# Nanobody substitutions at a mixed polar and hydrophobic nuclease surface

The site on this Pseudomonas ATP-dependent nuclease places hydrophobic helical side chains beside both acidic and basic groups. A binder has to cover the nonpolar surface while compensating the charges it shields from water. All structures and binding effects described here are computed, and none has been tested experimentally.

Target sequence: MKIRKLKIKNFRGVRKLEWSLPKARIFCPIGKGDSSKSTILDAIRYAFHPQWNLTLSDSDFYQCKIDDSISIEVTIGDLVDDFCSLNKYGYYLRGWDRDALELTDEPDDHLENVLTIRFTVEKDLEPKWVVVCDRSPEGIPFEQADRNTVSVGLIVA

Starting nanobody (VHH): EVQLLESGGGLVQPGGSLRLSCAASGRTISDLIMAWFRQAPGKERELVSEILSDGSIFYADSVKGRFTISRDNSKNTLYLQMNSLKPEDTAVYYCNAFLLSSSGFAVYWGQGTLVTVSS

Co-folded model of the target and the binder:
């Protein structure tokens, strides 16, 4: 499985970042003292973290503003077949155009099948993982076992 | 390119201790996410413990209070101190690294080291 798109909101030093990844390449935002690279790595790791018991604090919020929810969205491609099953996440499949670096909300035979995972933390400091699309923005739970499958199944570009 | 080499596995009695080592080469480990995973026979590989790139540490509930993850940047080595070992800790233990490079995200795995907890 590979990362296609990343969106980070209100996480540590990052107010807003949107990245479309060509060839598994990342354009890091300007890191003053390298904190931006660490923030991006940890954001991705949280989005697939296989355990619910993450400890978040006010310092993980942008400027410690806990009223501005943390949101990390990761769009993954090169999916395992099991994730595409209708009894799992098949209704949430989206289309990715590798040439245009564009995400469409509907799957298409000419586009790569992808899923978008949203990790959120609100002021209650409770992490939530959902599979989302624009058709169903509230999403469904992204199960702990499937987060482990992504953590194990991420590959070098 | 990063290479990861695990060592320190073996046969140990219940209640015993082992220390696993993961020697990294090709890059310093201070800027990486590094983790220990394990795979028991007939089971999926699962996260045991990790150090995030900000230095935050995670433990799976099954090992919390018994295992300690650490790293020594001067030796470029990740450790897992395993205490109060149980038969259910029997698995192949894998070192994992996650990093940003100029070409994108990169993920590296070691070859694994076998831990057997048995009387």

Numbering is sequential along each chain. Substituted residues belong to the binder and their contact partners to the target. Each variant is made from, and compared with, the baseline, meaning the best design so far.

## Lysine in place of Ser56, tryptophan in place of Leu100

Ser56 in CDR2 has no steady partner, while Leu100 in CDR3 lies against target Ile26, Lys37 and Leu41. Against the starting design, the variant is predicted to bind better, and it becomes the baseline.

Lys56 forms a salt bridge with Asp60 and a hydrogen bond to the Thr55 backbone, despite the nearby positive Arg12. Trp100 covers Phe27, Lys37, Ile40 and Leu41 and hydrogen-bonds to the Lys37 backbone. Binder Ser53 loses its bond to the Ser38 backbone. The new charge pair, the broader ring or both may explain the gain.

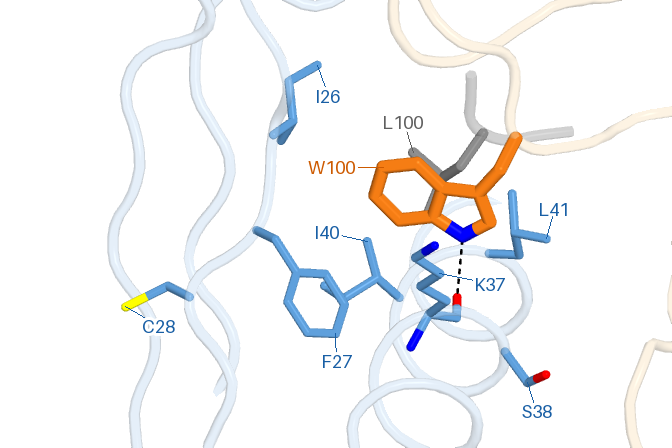
Tryptophan (orange) in place of Leu100 (gray), with target residues including Phe27, Lys37, Ile40 and Leu41 in blue. The close-ups each come from a single predicted structure, whose polar contacts are dashed; a bond that most other predictions lack is treated as absent in the text.

## Leucine in place of Phe58, glutamate in place of Tyr59

In CDR2, Phe58 contacts target Tyr46, His49 and Leu54, and Tyr59 grazes Gln51. Predicted affinity stays about level, so the baseline stands.

Leu58 keeps His49 and Leu54, Glu59 remains peripheral, and two hydrogen bonds appear elsewhere. An aromatic ring at 58 seems dispensable.

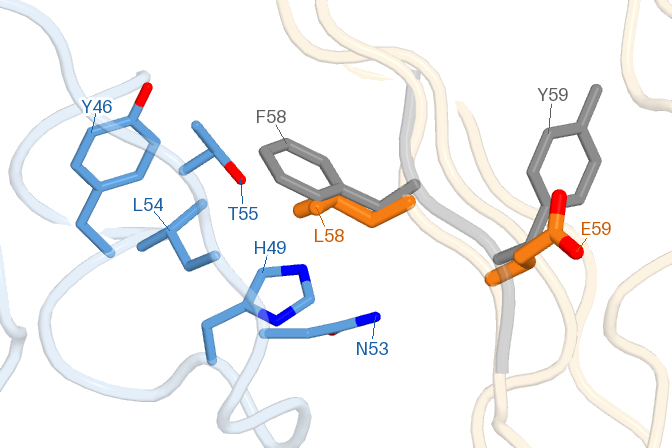
Leucine in place of Phe58 and glutamate in place of Tyr59, with target Tyr46, His49 and Leu54.

## Threonine in place of Ser53, leucine in place of Phe105

Ser53 in CDR2 touches target Ser38 and hydrogen-bonds to Asp42 through side chain and backbone. Phe105 in CDR3 spans Trp19, Leu21, Ile26, Ile40, Leu41, Ile44 and Val156. Modeled binding is improved, and both substitutions are carried forward.

Thr53 keeps the serine's interactions and adds Leu41, plausibly through its methyl group. Leu105 reaches only Ile44 and Val156, a loss of contact that does not explain the gain. Neither substitution can be credited alone.

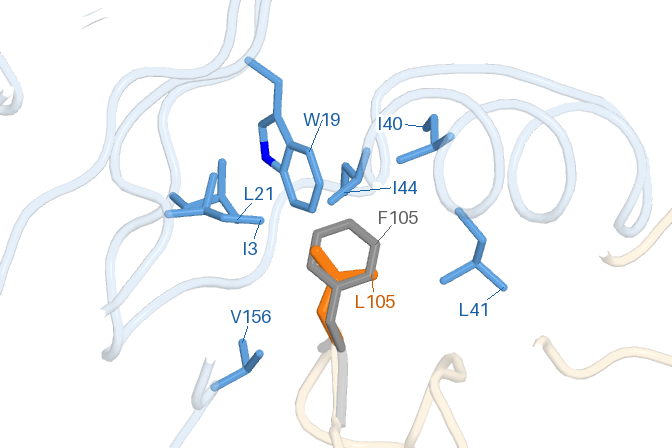
Leucine in place of Phe105, with target Trp19, Leu21, Ile44 and Val156.

## Aspartate in place of Glu50, asparagine in place of Phe58

Glu50 in CDR2 forms a salt bridge with target Arg45 and a hydrogen bond to His49, while Phe58 rests on His49 and Leu54. Compared with the baseline, predicted binding is better, and both are retained.

Asp50 preserves the glutamate's interactions and also packs against His49, to which Asn58 adds a hydrogen bond. Compact polar groups may suit the surroundings of this histidine.

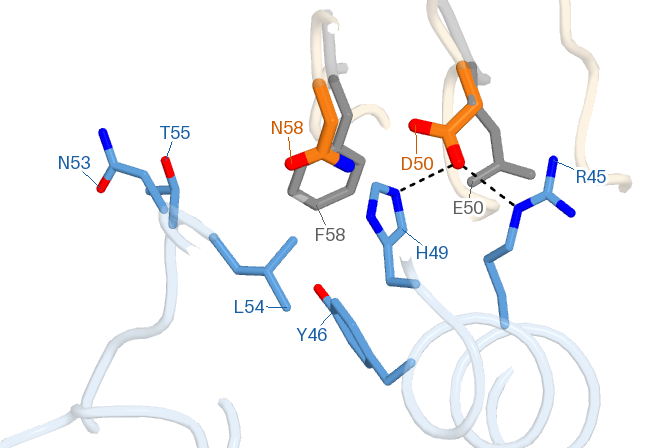
Aspartate in place of Glu50 and asparagine in place of Phe58, with target Arg45, His49 and Leu54.

## Threonine in place of Asp50, glycine in place of Leu52

Asp50 engages target Arg45 and His49, and its CDR2 neighbor Leu52 lies across Asp42, Arg45 and Tyr46. Predicted affinity falls sharply, and the baseline is kept.

The variant cannot be placed reliably on the target. Removing a charge partner and a packing side chain around Arg45 is a plausible cause.

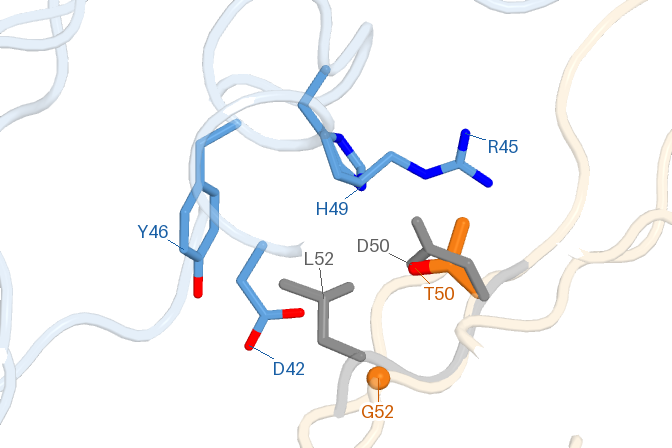
Threonine in place of Asp50 and glycine in place of Leu52, overlaid on the baseline pose beside target Asp42, Arg45 and His49.

## Valine in place of both Leu32 and Thr53

Leu32 in CDR1 makes no lasting contact, whereas Thr53 meets target Ser38, Leu41 and Asp42. Computed binding is essentially unchanged, and neither valine is adopted.

Val32 stays unengaged. Val53 keeps the packing and backbone bond, and the backbone of binder Asp54 gains a bond to Asp42, perhaps offsetting the missing hydroxyl.

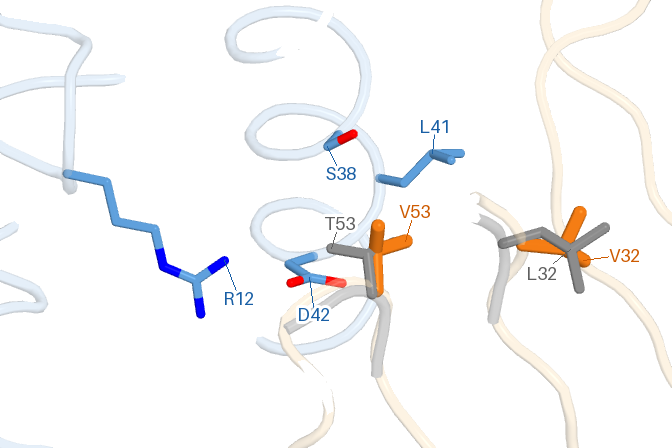
Valine in place of Leu32 and Thr53, with target Ser38, Leu41 and Asp42.

## Tyrosine in place of Asp50, isoleucine in place of Leu105

Asp50 pairs with target Arg45, and Leu105 now touches only Val156. The variant is predicted to bind far worse than the baseline and is dropped.

No dependable complex emerges. A bulky neutral ring would forfeit the salt bridge, although the isoleucine may also contribute.

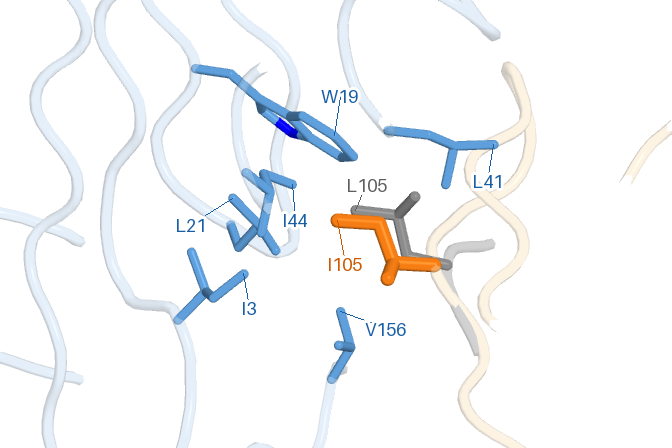
Isoleucine in place of Leu105, overlaid on the baseline pose beside target Ile44 and Val156.

## Tyrosine in place of Asp31, asparagine in place of Asp54

Asp31 in CDR1 skims target Ser38 and Leu41. Asp54 in CDR2 forms a salt bridge with Arg12 but sits near Asp42 and Asp60. Expected affinity holds roughly level, leaving the baseline in place.

Both new residues make only marginal contact. Neutralizing position 54 removes attraction and repulsion together, which may cancel, though hydrogen bonds also rearrange elsewhere.

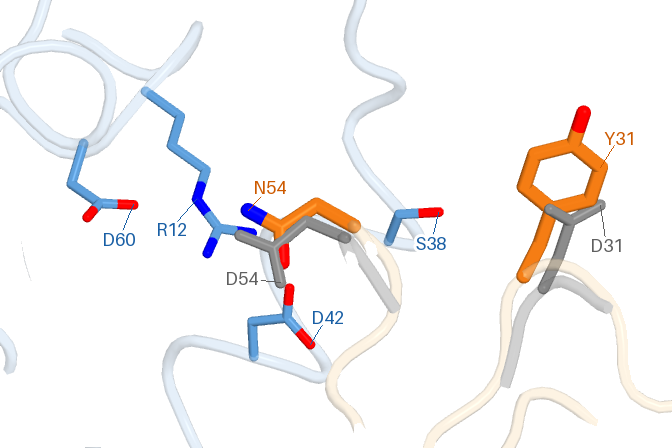
Tyrosine in place of Asp31 and asparagine in place of Asp54, with target Arg12, Ser38, Asp42 and Asp60.

## Valine in place of Leu32, tyrosine in place of Thr53

Leu32 lacks a steady partner, and Thr53 contacts target Ser38, Leu41 and Asp42. Binding is predicted to be about the same, so the baseline remains.

Val32 again adds no contact. Tyr53 retains only Ser38 packing and the backbone bond to Asp42, while binder Asp54 and Asp61 gain hydrogen bonds that may compensate.

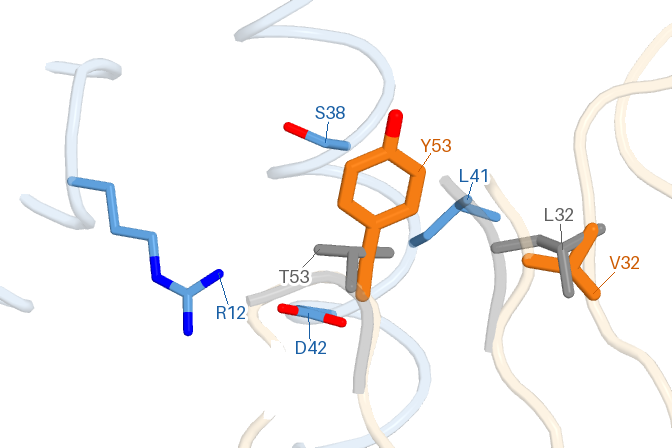
Valine in place of Leu32 and tyrosine in place of Thr53, with target Ser38, Leu41 and Asp42.

## Tryptophan in place of Lys56, aspartate in place of Trp100

Lys56 engages target Thr55 and Asp60, and Trp100 covers Trp19, Lys37, Ile40 and Leu41. Against the baseline, modeled binding is far worse, and the pair is discarded.

The nanobody shifts, Trp56 finds no stable partner, and Asp100 touches only Leu41. The lost salt bridge and a carboxylate facing nonpolar surface are both likely costs.

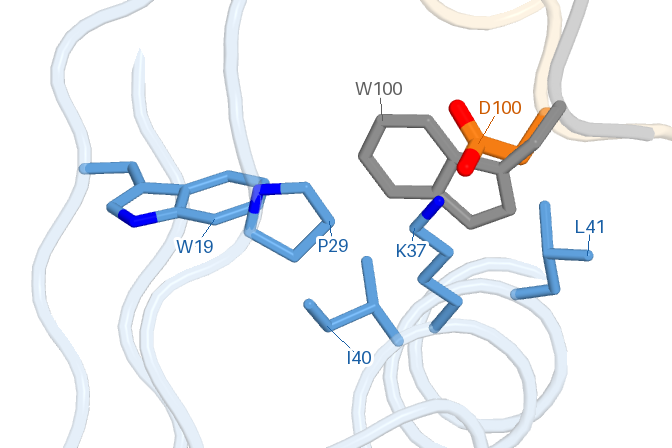
Aspartate in place of Trp100, with target Trp19, Lys37, Ile40 and Leu41.

## Asparagine in place of Asp31, histidine in place of Tyr59

Asp31 lightly brushes target Ser38 and Leu41, as Tyr59 does Gln51. Predicted affinity stays about level, and neither is kept.

The replacements remain just as peripheral, suggesting that these positions contribute little.

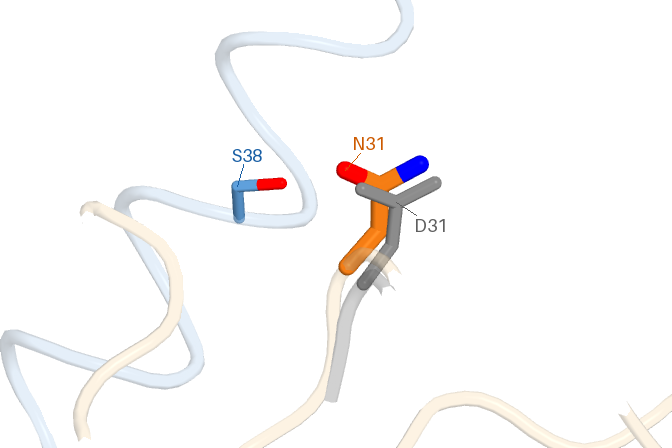
Asparagine in place of Asp31, with target Ser38.

## Aspartate in place of Thr53, phenylalanine in place of Leu105

Thr53 hydrogen-bonds to target Asp42, and Leu105 contacts Val156. Computed binding is severely impaired, so the baseline stands.

The variant's placement is uncertain. Because earlier designs accommodate Phe105, repulsion between binder Asp53 and target Asp42 is a reasonable suspect, but it is not isolated here.

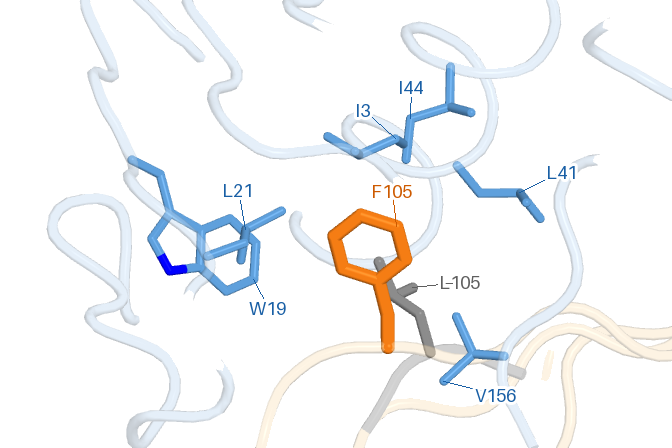
Phenylalanine in place of Leu105, with target Trp19, Ile44 and Val156.

## Glycine in place of Asp50, leucine in place of Phe98

Asp50 engages target Arg45 and His49, while Phe98 in CDR3 sits on the helical Leu41 and Ile44. The prediction is much worse than for the baseline, which is retained.

No reliable binding geometry is found. Loss of the salt bridge, reduced hydrophobic coverage or both could be responsible.

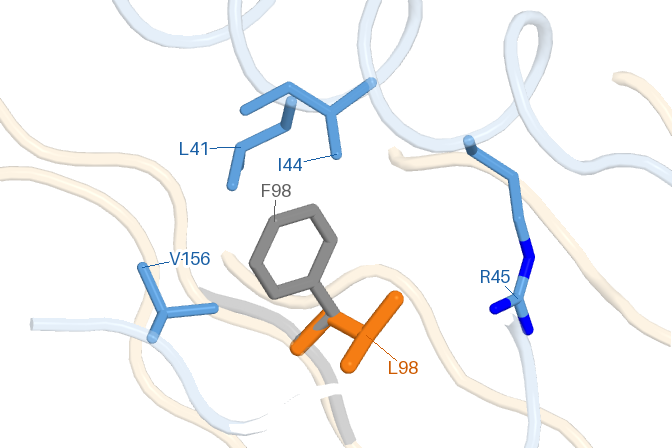
Leucine in place of Phe98, overlaid on the baseline pose beside target Leu41, Ile44 and Arg45.

## Serine in place of Thr53, leucine in place of Phe98

Both original residues touch target Leu41, with Thr53 also meeting Ser38 and Asp42, and Phe98 meeting Ile44. Predicted affinity falls, and the variant is set aside.

Ser53 keeps its bonds to Asp42 but leaves Leu41, and Leu98 contacts target Arg45 instead of the hydrophobic pair. Thinner coverage of this helix probably matters, although neighboring contacts also change.

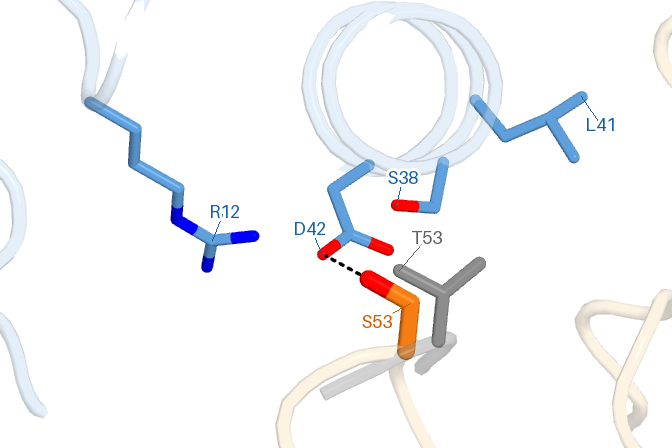
Serine in place of Thr53, with target Ser38, Leu41 and Asp42.

## Glycine in place of Asp50, histidine in place of Leu99

Asp50 bonds to target Arg45 and His49, whereas Leu99 in CDR3 only grazes Leu41. Modeled binding is greatly impaired, and the baseline holds.

The model gives no trustworthy contacts. Every variant lacking an acid at 50 fares similarly, which implicates the salt bridge, though each carries a second substitution.

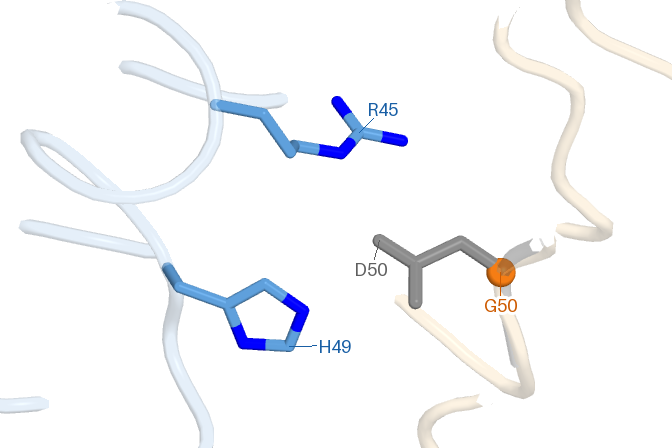
Glycine in place of Asp50, overlaid on the baseline pose beside target Arg45 and His49.

## Leucine in place of Ala35, tryptophan in place of Asn96

Ala35 in CDR1 and Asn96 in CDR3 both lie just within reach of target Arg45. Relative to the baseline, predicted binding is far worse, and both substitutions are rejected.

The complex is not modeled with confidence. The larger side chains may crowd that arginine or disturb the nanobody's own packing.

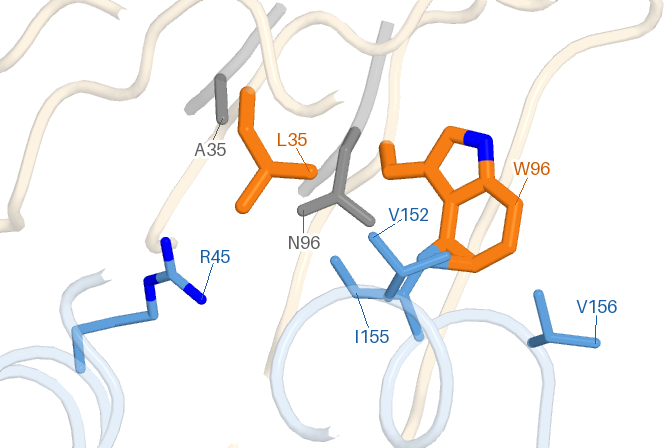
Leucine in place of Ala35 and tryptophan in place of Asn96, overlaid on the baseline pose beside target Arg45 and Val152.

## Glutamate in place of Leu52, serine in place of Phe98

Leu52 covers target Asp42, Arg45 and Tyr46, and Phe98 covers Leu41 and Ile44. Expected affinity drops steeply, so the baseline is kept.

No credible pose results. Both substitutions remove hydrophobic surface facing the helix, and the glutamate may also repel Asp42.

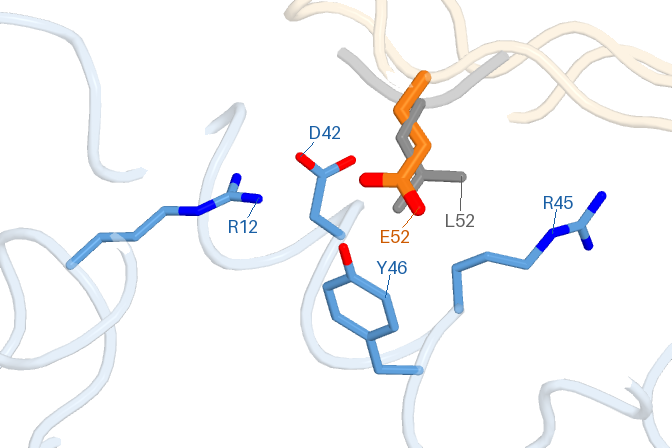
Glutamate in place of Leu52, overlaid on the baseline pose beside target Asp42, Arg45 and Tyr46.

## The resulting design

The best design carries Asp50, Thr53, Lys56, Asn58, Trp100 and Leu105. It is predicted to bind far better than the starting nanobody, with a confidently modeled interface.

Final sequence: EVQLLESGGGLVQPGGSLRLSCAASGRTISDLIMAWFRQAPGKERELVSDILTDGKINYADSVKGRFTISRDNSKNTLYLQMNSLKPEDTAVYYCNAFLWSSSGLAVYWGQGTLVTVSS

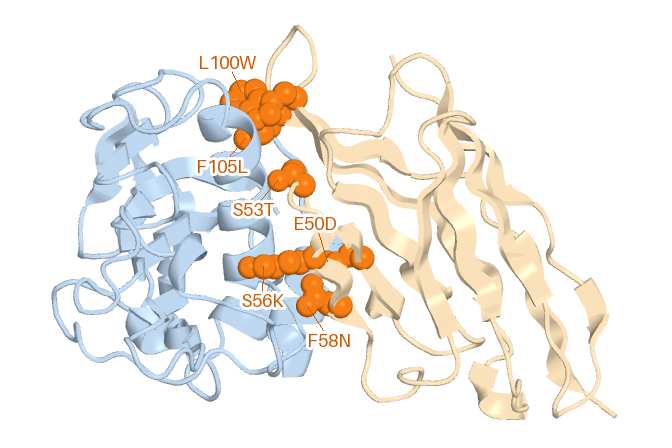
The final complex, with the target pale blue, the binder pale orange and the substituted side chains as orange spheres.

## What the predictions favor

The predictions favor hydrophobic coverage of the target helix around Leu41 and Ile44, supplied by binder Ile33, Leu52 and the aromatic Phe98 and Trp100. Leucine suffices at 105. Binder framework residues Phe37, Arg45 and Trp109, never varied, cover target Val152.

On the polar side, the favored arrangement is an acid at 50 facing target Arg45, asparagine at 58 beside His49, and lysine at 56 reaching Asp60. Position 53 accepts neutral threonine, valine or tyrosine, each keeping a backbone bond to Asp42. Positions 31, 32, 54 and 59 tolerate the replacements tried.

Because the substitutions come in pairs, these individual preferences are inferences. The models argue against removing the acid at 50, adding acids at 52, 53 or 100, shrinking Leu52 or Phe98, and enlarging positions 35 and 96 together.